The starting design is a 124-residue nanobody modelled against a Fournierella sp. protein containing the C-terminal domain of sporulation initiation factor Spo0A. Its three binding loops, CDR1 to CDR3, gather around a target loop and reach onto the neighbouring helices.

Target sequence: MNEQTYEQQLDRMLAELSVSKRLFGYPMLRRAVLLVAERPALIGAVTKELYPLVAAEFGMVPHQVEGAIRRALVSAWEKGDKMVQKVYFDHTISEKRGRPTNSEFIADLAERLRSGRVF

Starting nanobody: QVQLVESGGGLVQAGGSLRLSCAASGRTSDIAALGWFRQAPGKEREFVAAIDDEDGDTYYADSVKGRFTISRDNAKNTVYLQMNSLKPEDTAVYYCAAYPPDDWGTPAKFFKYWGQGTQVTVSS

Predicted structure:
């Protein structure tokens, strides 16, 4: 029996990354990560499948979902702990790319849920 | 734990204006965003507009962009929907809804709190 759900683990990771629960993009990002954790192939079809699925659940259109998620991640990246960001996105240790894209952020967190590697 | 009460609905001629209000009470710290949805007879409920709590960013359905404006009075825990240039297609029951910051427990539950709705009827 699992002691925590994916939802609980994800909320802890988002808090560590300083993604604000008070932004409209938080629940959309949360849902996107959970969908990819259950269906990894969705990360290869973000615009065509993932965002439309999330948008349908919120009664919105896909570009609004993309925009809300992006704004939440921009805020988190600017305000968050750089050390924590390095732990999560070690593949960006060079820092030449800057903030991960929506897709990269979602993919990394979804993989951590599936692998059980949560900080 | 959060109650939402809409007001301001009514009958108006096409081209007219109405202002809807949504007063939030109870555990208002449970509100991360407030929004408006509407449901016309025989149709599915659809998104109209939303405003988030932290940055005050606004979001609009394409069908109302430029005609409707959402705003917030934090002192009164109230959100408003100013509806201008109303069309018969805007006829619907308008619902206020809220996203809580700390209760995202099930994937199917996105707006946890809903008002009872207010009728807007736009005559041609």
């Amino acid at each position: 029996m699992n002691e925590q759900t994916y939802e609980q683990q994800l909320d802890r990771m988002l808090a560590e990354l300083s993604v604000s629960k008070r932004l409209f993009g938080y629940p959309m990002l949360r849902r996107a990560v959970l969908l990819v954790a259950e269906r990894p192939a969705l990360i290869g079809a973000v615009t065509k499948e993932l965002y439309p699925l999330v948008a349908a659940e919120f009664g919105m259109v896909p570009h609004q979902v993309e925009g809300a998620i992006r704004r939440a991640l921009v805020s988190a990246w600017e305000k968050g702990d750089k050390m924590v960001q390095k732990v999560y996105f070690d593949h960006t240790i060079s820092e030449k790319r800057g903030r991960p894209t929506n897709s990269e952020f979602i993919a990394d967190l979804a993989e951590r849920l599936r692998s059980g590697r949560v900080f | 734990q959060v109650q939402l009460v809409e007001s301001g609905g009514g009958l108006v001629q096409a081209g007219g204006s109405l202002r809807l209000s949504c007063a939030a009470s109870g555990r208002t710290s449970d509100i991360a965003a407030l929004g408006w949805f509407r449901q016309a007879p025989g149709k599915e409920r659809e998104f109209v507009a939303a405003i988030d709590d932290e940055d005050g960013d606004t979001y609009y359905a394409d069908s109302v962009k430029g005609r409707f404006t959402i705003s917030r009075d934090n002192a009164k825990n109230t959100v408003y929907l100013q509806m201008n240039s109303l069309k018969p297609e805007d006829t619907a029951v308008y619902y206020c809804a809220a996203y809580p910051p700390d209760d995202w427990g099930t994937p199917a539950k996105f707006f946890k709190y809903w008002g009872q709705g207010t009728q807007v009827t736009v005559s041609s």

Residues are numbered sequentially along each chain, not by an antibody scheme. Binder Ala33, Ala50, Tyr59 and Tyr99 surround target Phe24, while Asp53, Glu54 and Asp57 of CDR2 form salt bridges with target Arg22, Lys79 and Arg71, respectively. CDR3 extends over target Tyr26, Pro27, Arg30, Arg31 and Phe58. All structures and binding changes described here are computed predictions, not measurements. Each mutant is built on the best design so far, called the reference, and compared with it.

The first mutant swaps binder Ala50 to Asn and Pro107 to Gly, residues that rest on target Phe24 and Arg31, respectively. Predicted binding is worse than that of the reference. The mutant cannot be placed reliably on the target. A polar amide beside Phe24 or a floppier CDR3 could be responsible.

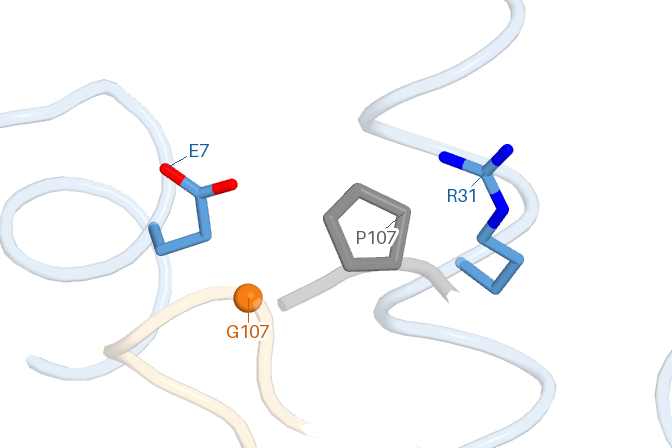
Pro107 to Gly, overlaid on the earlier pose near target Glu7 and Arg31, with the old side chain gray, the new one orange and target residues blue. Each close-up shows one of several predicted models, with close polar atoms joined by dashes; the description keeps to bonds found in a majority of the models.

Binder Ala33 to Phe is paired with Phe110 to Trp, at positions touching target Phe24 and Phe58, respectively. The computed outcome is a gain, and this mutant becomes the reference. Phe33 meets target Leu23 and Phe24, while Trp110 spans target Phe24, Pro27, Met28 and Phe58. The larger rings probably cover this hydrophobic patch more fully, though their contributions cannot be separated.

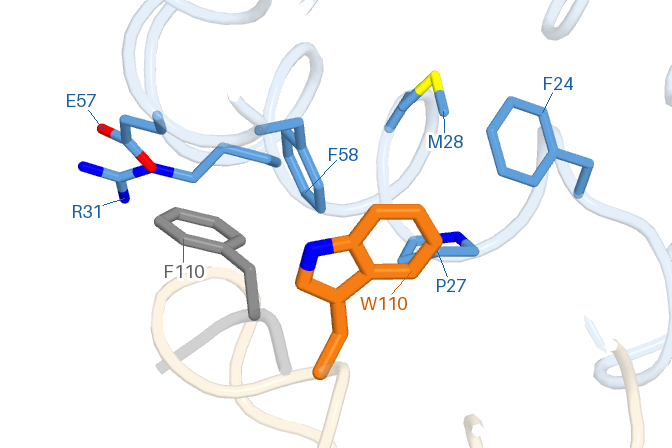
Phe110 to Trp, with target Phe24, Pro27, Met28 and Phe58.

The next swaps are binder Asp52 to Tyr and Gly105 to Arg. Asp52 lies against target Leu23, and Gly105 has no stable partner. Modelled binding worsens, and no dependable pose emerges. Both swaps add bulk, so crowding is one possible cause.

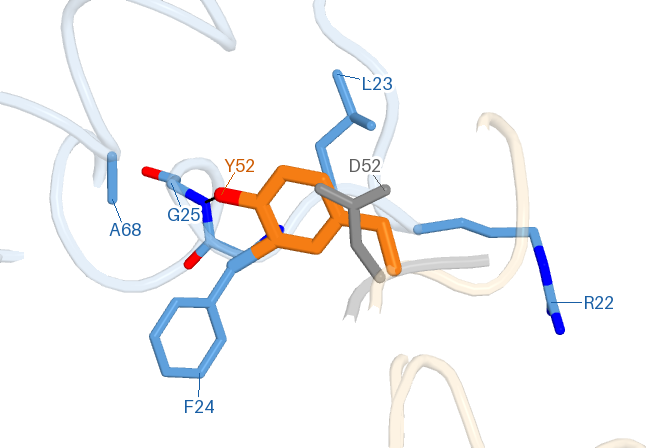
Asp52 to Tyr, beside target Arg22, Leu23 and Phe24.

Binder Asp57 to Asn removes a charge from a residue that now simply rests against target Arg71. Predicted binding is on par with that of the reference, so Asp57 stays. Asn57 only grazes Arg71, while binder Tyr59 gains target Met60 and binder Phe33 loses target Leu23. This particular charge appears dispensable.

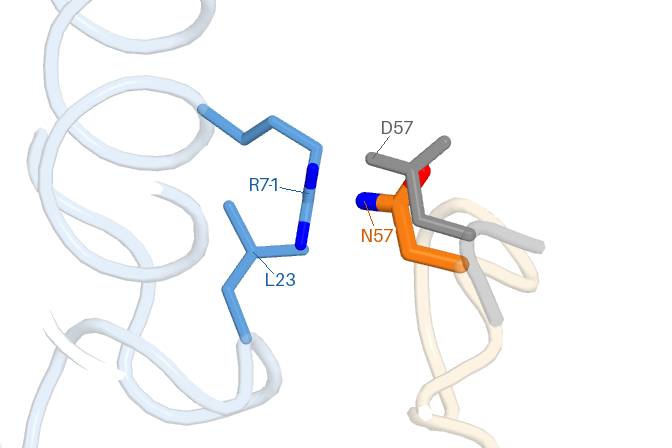
Asp57 to Asn, with target Leu23 and Arg71.

In CDR1, Ser29 to Glu replaces a residue that just brushes target Arg22. Against the reference, the computed result is a wash, and the swap is dropped. Glu29 makes equally scant contact, suggesting that its charge is poorly placed to pair with the arginine.

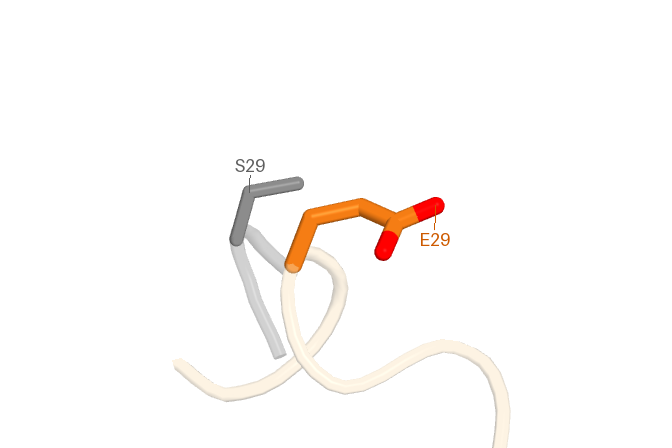
Ser29 to Glu, with no target residue near enough to draw.

Binder Phe33 to Met exchanges the ring on target Leu23 and Phe24 for a flexible chain. Binding is expected to hold, and Phe33 is retained. Met33 keeps only Phe24, and several CDR2 contacts lapse, but binder Tyr59 gains a hydrogen bond to target Arg71 and binder Tyr99 gains one to the backbone of target Lys21. These shifts may offset one another.

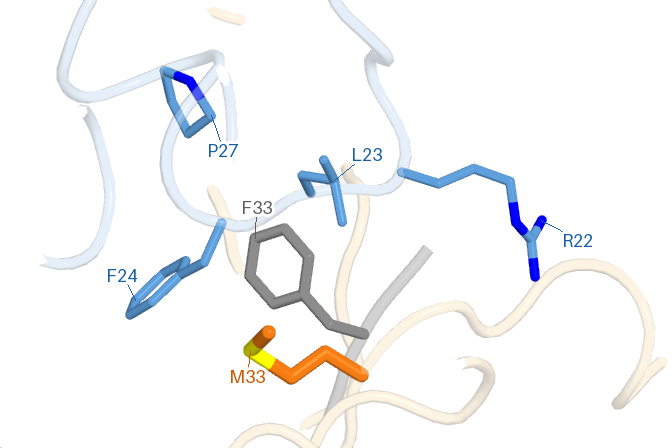
Phe33 to Met, with target Arg22, Leu23, Phe24 and Pro27.

Binder Tyr59 to Arg alters a residue lying across target Phe24, Ala68 and Arg71. Predicted binding is far worse than that of the reference, and the mutant's placement is uncertain. The swap likely removes important ring packing while bringing a positive charge close to Arg71.

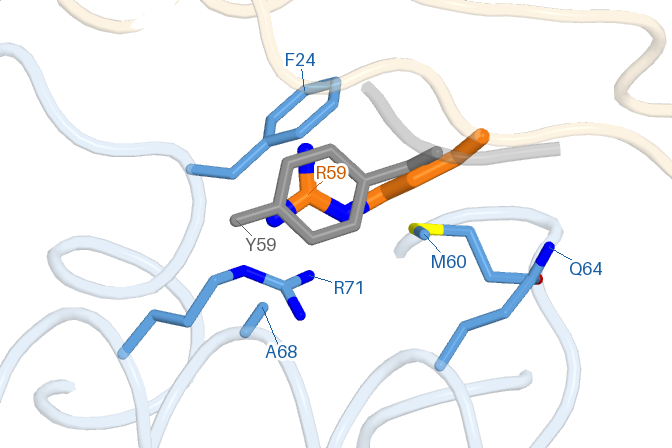
Tyr59 to Arg, with target Phe24, Ala68 and Arg71.

Binder Asp52 to Thr comes with Tyr99 to Phe. Asp52 touches target Leu23, whereas Tyr99 has no consistent contact in this reference. The modelled outcome is a wash, and neither swap is kept. Thr52 meets target Phe24 and Phe99 meets target Pro27. Binder Asp57 gains a salt bridge to target Arg71 as binder Asp55 loses one to target Lys79, plausibly an even trade.

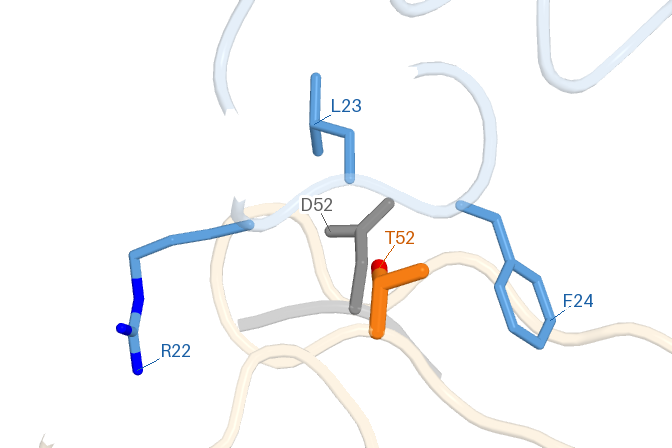
Asp52 to Thr, beside target Arg22, Leu23 and Phe24.

Binder Ala32 to Tyr enlarges a side chain resting on target Arg22. Computed binding holds, leaving the reference unchanged. Tyr32 reaches target Lys21 as well, but among other shifts binder Pro101 loses Lys21 and binder Ile31 loses its backbone hydrogen bond to Arg22. The ring seems mainly to redistribute contacts.

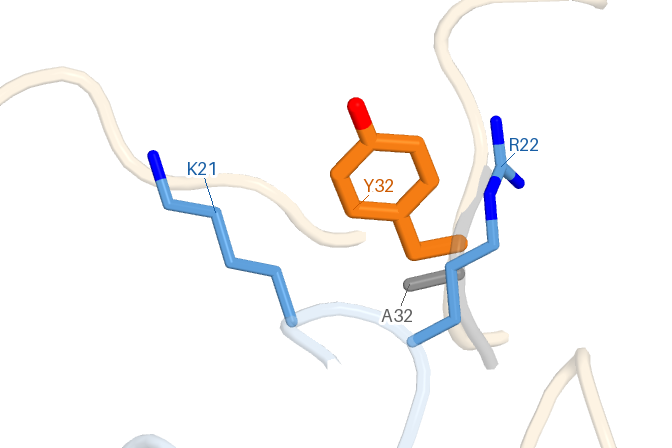
Ala32 to Tyr, with target Lys21 and Arg22.

In CDR3, Trp104 to Phe changes a residue that touched the target in the starting design but no longer does so steadily. Predicted binding is better than that of the reference, and the swap is carried forward. Phe104 settles against target Lys21, Tyr26 and Arg30. The smaller ring probably fits more readily among the tyrosine and the hydrocarbon stems of the two basic residues.

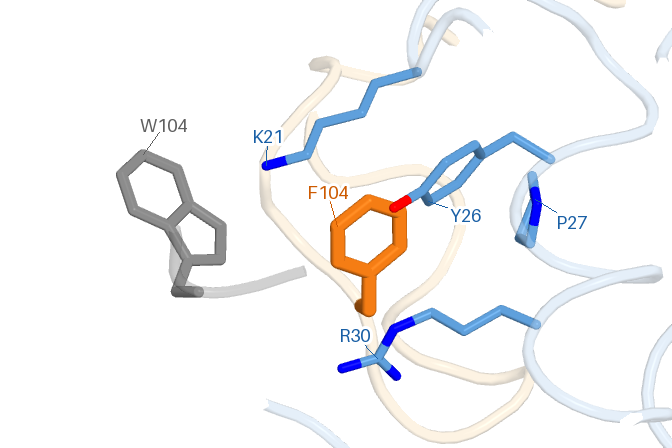
Trp104 to Phe, with the earlier binder overlaid on the new pose beside target Lys21, Tyr26, Pro27 and Arg30.

Binder Phe33 to Leu and Tyr99 to Gly remove two rings, the first on target Leu23 and Phe24, the second now on target Pro27. Relative to the reference, the computed outcome is a loss. Leu33 retains only Phe24, Gly99 makes no lasting contact, and binder Asp55 loses target Ser75 and Lys79. Thinner packing may outweigh the contacts gained elsewhere, but neither swap can be singled out.

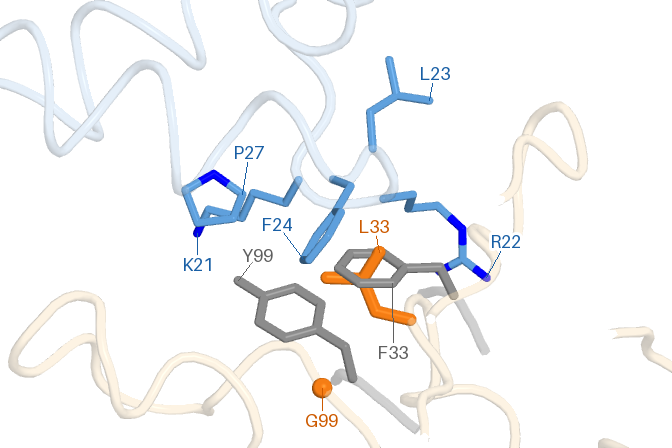
Phe33 to Leu and Tyr99 to Gly, with target Leu23, Phe24 and Pro27.

Another mutant combines binder Tyr99 to Lys with Trp110 to Leu. Both old residues touch target Pro27, and Trp110 also touches target Phe58. Modelled binding worsens sharply, with no trustworthy pose to inspect. Loss of the broad tryptophan surface is a plausible cause, although the lysine may contribute.

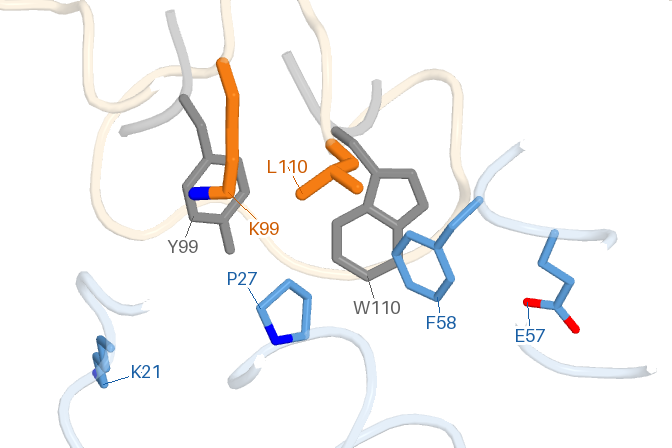
Tyr99 to Lys and Trp110 to Leu, with target Lys21, Pro27, Glu57 and Phe58.

Binder Ala50 to Met lengthens a side chain facing target Phe24. Predicted binding is worse than that of the reference. Met50 still touches Phe24, but binder Phe47 no longer does, and binder Asp55 loses its bonds to target Ser75 and Lys79. The space seems too tight to take methionine without disturbing its surroundings.

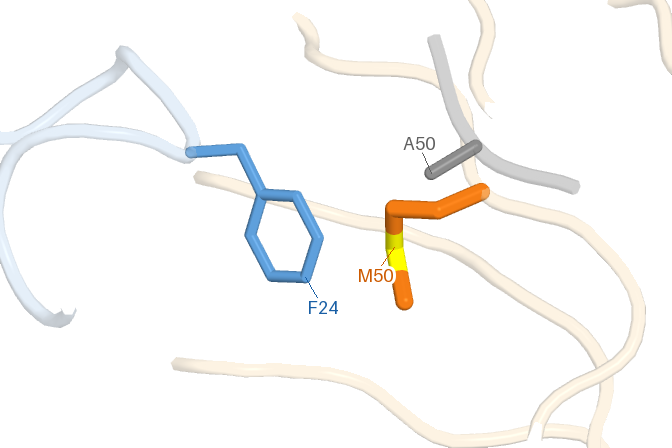
Ala50 to Met, beside target Phe24.

Within CDR3, Pro101 to Val accompanies Ala108 to Arg. Pro101 sits against target Lys21, and Ala108 has no regular partner. The computed outcome is a gain, and both swaps enter the reference. Val101 contacts target Arg22, while Arg108 only skims target Glu57. Binder Ser29 and Asp53 gain backbone hydrogen bonds to Arg22, so the pair may help by seating the target loop more snugly.

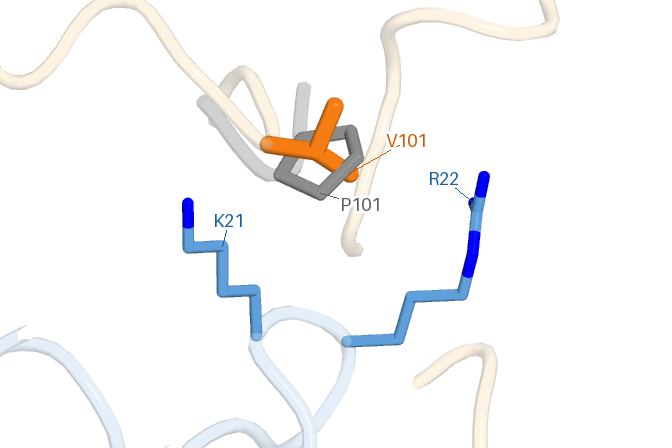
Pro101 to Val, with target Lys21 and Arg22.

In CDR1, Ser29 to Asp is combined with Phe33 to Ile. Ser29 has a backbone hydrogen bond to target Arg22, and Phe33 now covers target Leu23, Phe24 and Pro27. Binding is expected to worsen. Asp29 preserves the bond, but Ile33 reaches only Phe24, and binder Trp110 loses a hydrogen bond to the backbone of target Phe58. Reduced coverage at position 33 is a likely explanation, though the swaps are not tested apart.

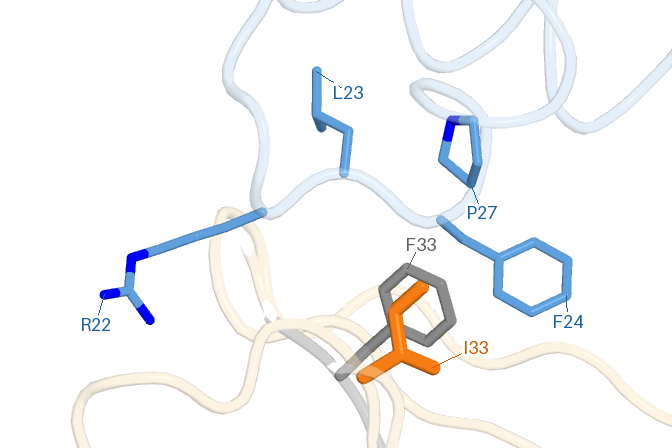
Phe33 to Ile, with target Arg22, Leu23, Phe24 and Pro27.

Binder Tyr99 to Arg replaces a ring resting on target Pro27. Predicted binding is better than that of the reference, and the swap is kept. Arg99 still lies on Pro27, while binder Asp62 gains contact with target His63 and binder Arg108 forms a backbone-to-backbone hydrogen bond with target Glu57. The local contact does not explain the gain, which may reflect a small shift in pose.

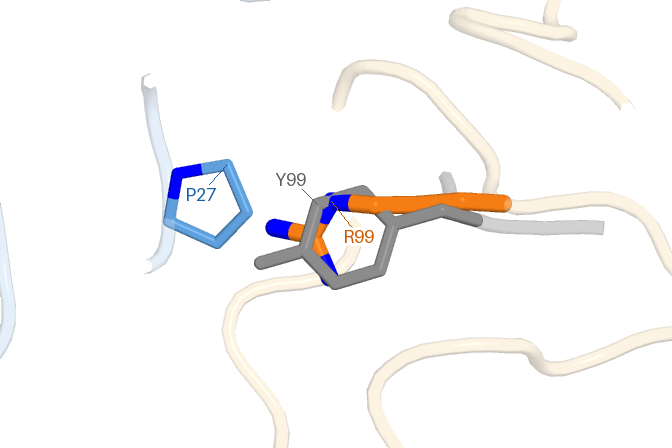
Tyr99 to Arg, beside target Pro27.

This last mutant is the best design overall, carrying Ala33 to Phe, Tyr99 to Arg, Pro101 to Val, Trp104 to Phe, Ala108 to Arg and Phe110 to Trp. Its interface is modelled with confidence, and its predicted binding is far better than that of the starting design.

Final nanobody: QVQLVESGGGLVQAGGSLRLSCAASGRTSDIAFLGWFRQAPGKEREFVAAIDDEDGDTYYADSVKGRFTISRDNAKNTVYLQMNSLKPEDTAVYYCAARPVDDFGTPRKWFKYWGQGTQVTVSS

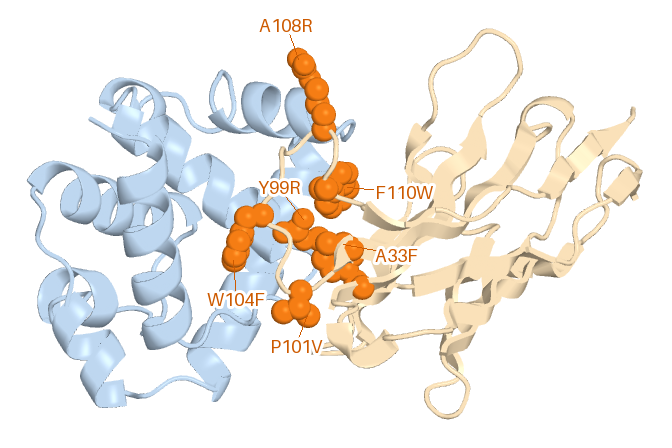
The final complex, with the target pale blue, the binder pale orange and side chains that differ from the start as orange spheres.

The predictions favor broad hydrophobic coverage of target Leu23, Phe24, Pro27, Met28 and Phe58. On the binder, this means Tyr59, Trp110 and Phe33, for which Met is a comparable substitute, with a small Ala at 50. Phe suits position 104 better than Trp, and Arg suits 99 better than Tyr in the final setting. Val101 and Arg108 are favored as a pair. Around this core, the preferred design holds target Arg22 through backbone hydrogen bonds and binder Asp53, and pairs target Lys79 with binder Glu54 and Asp55.

The predictions disfavor Arg at binder position 59 and added bulk at 50. With less certainty, because the swaps come in pairs, they also disfavor Leu or Ile at 33 and Leu at 110. Adding an acid at 29 or a ring at 32 brings no predicted benefit on its own.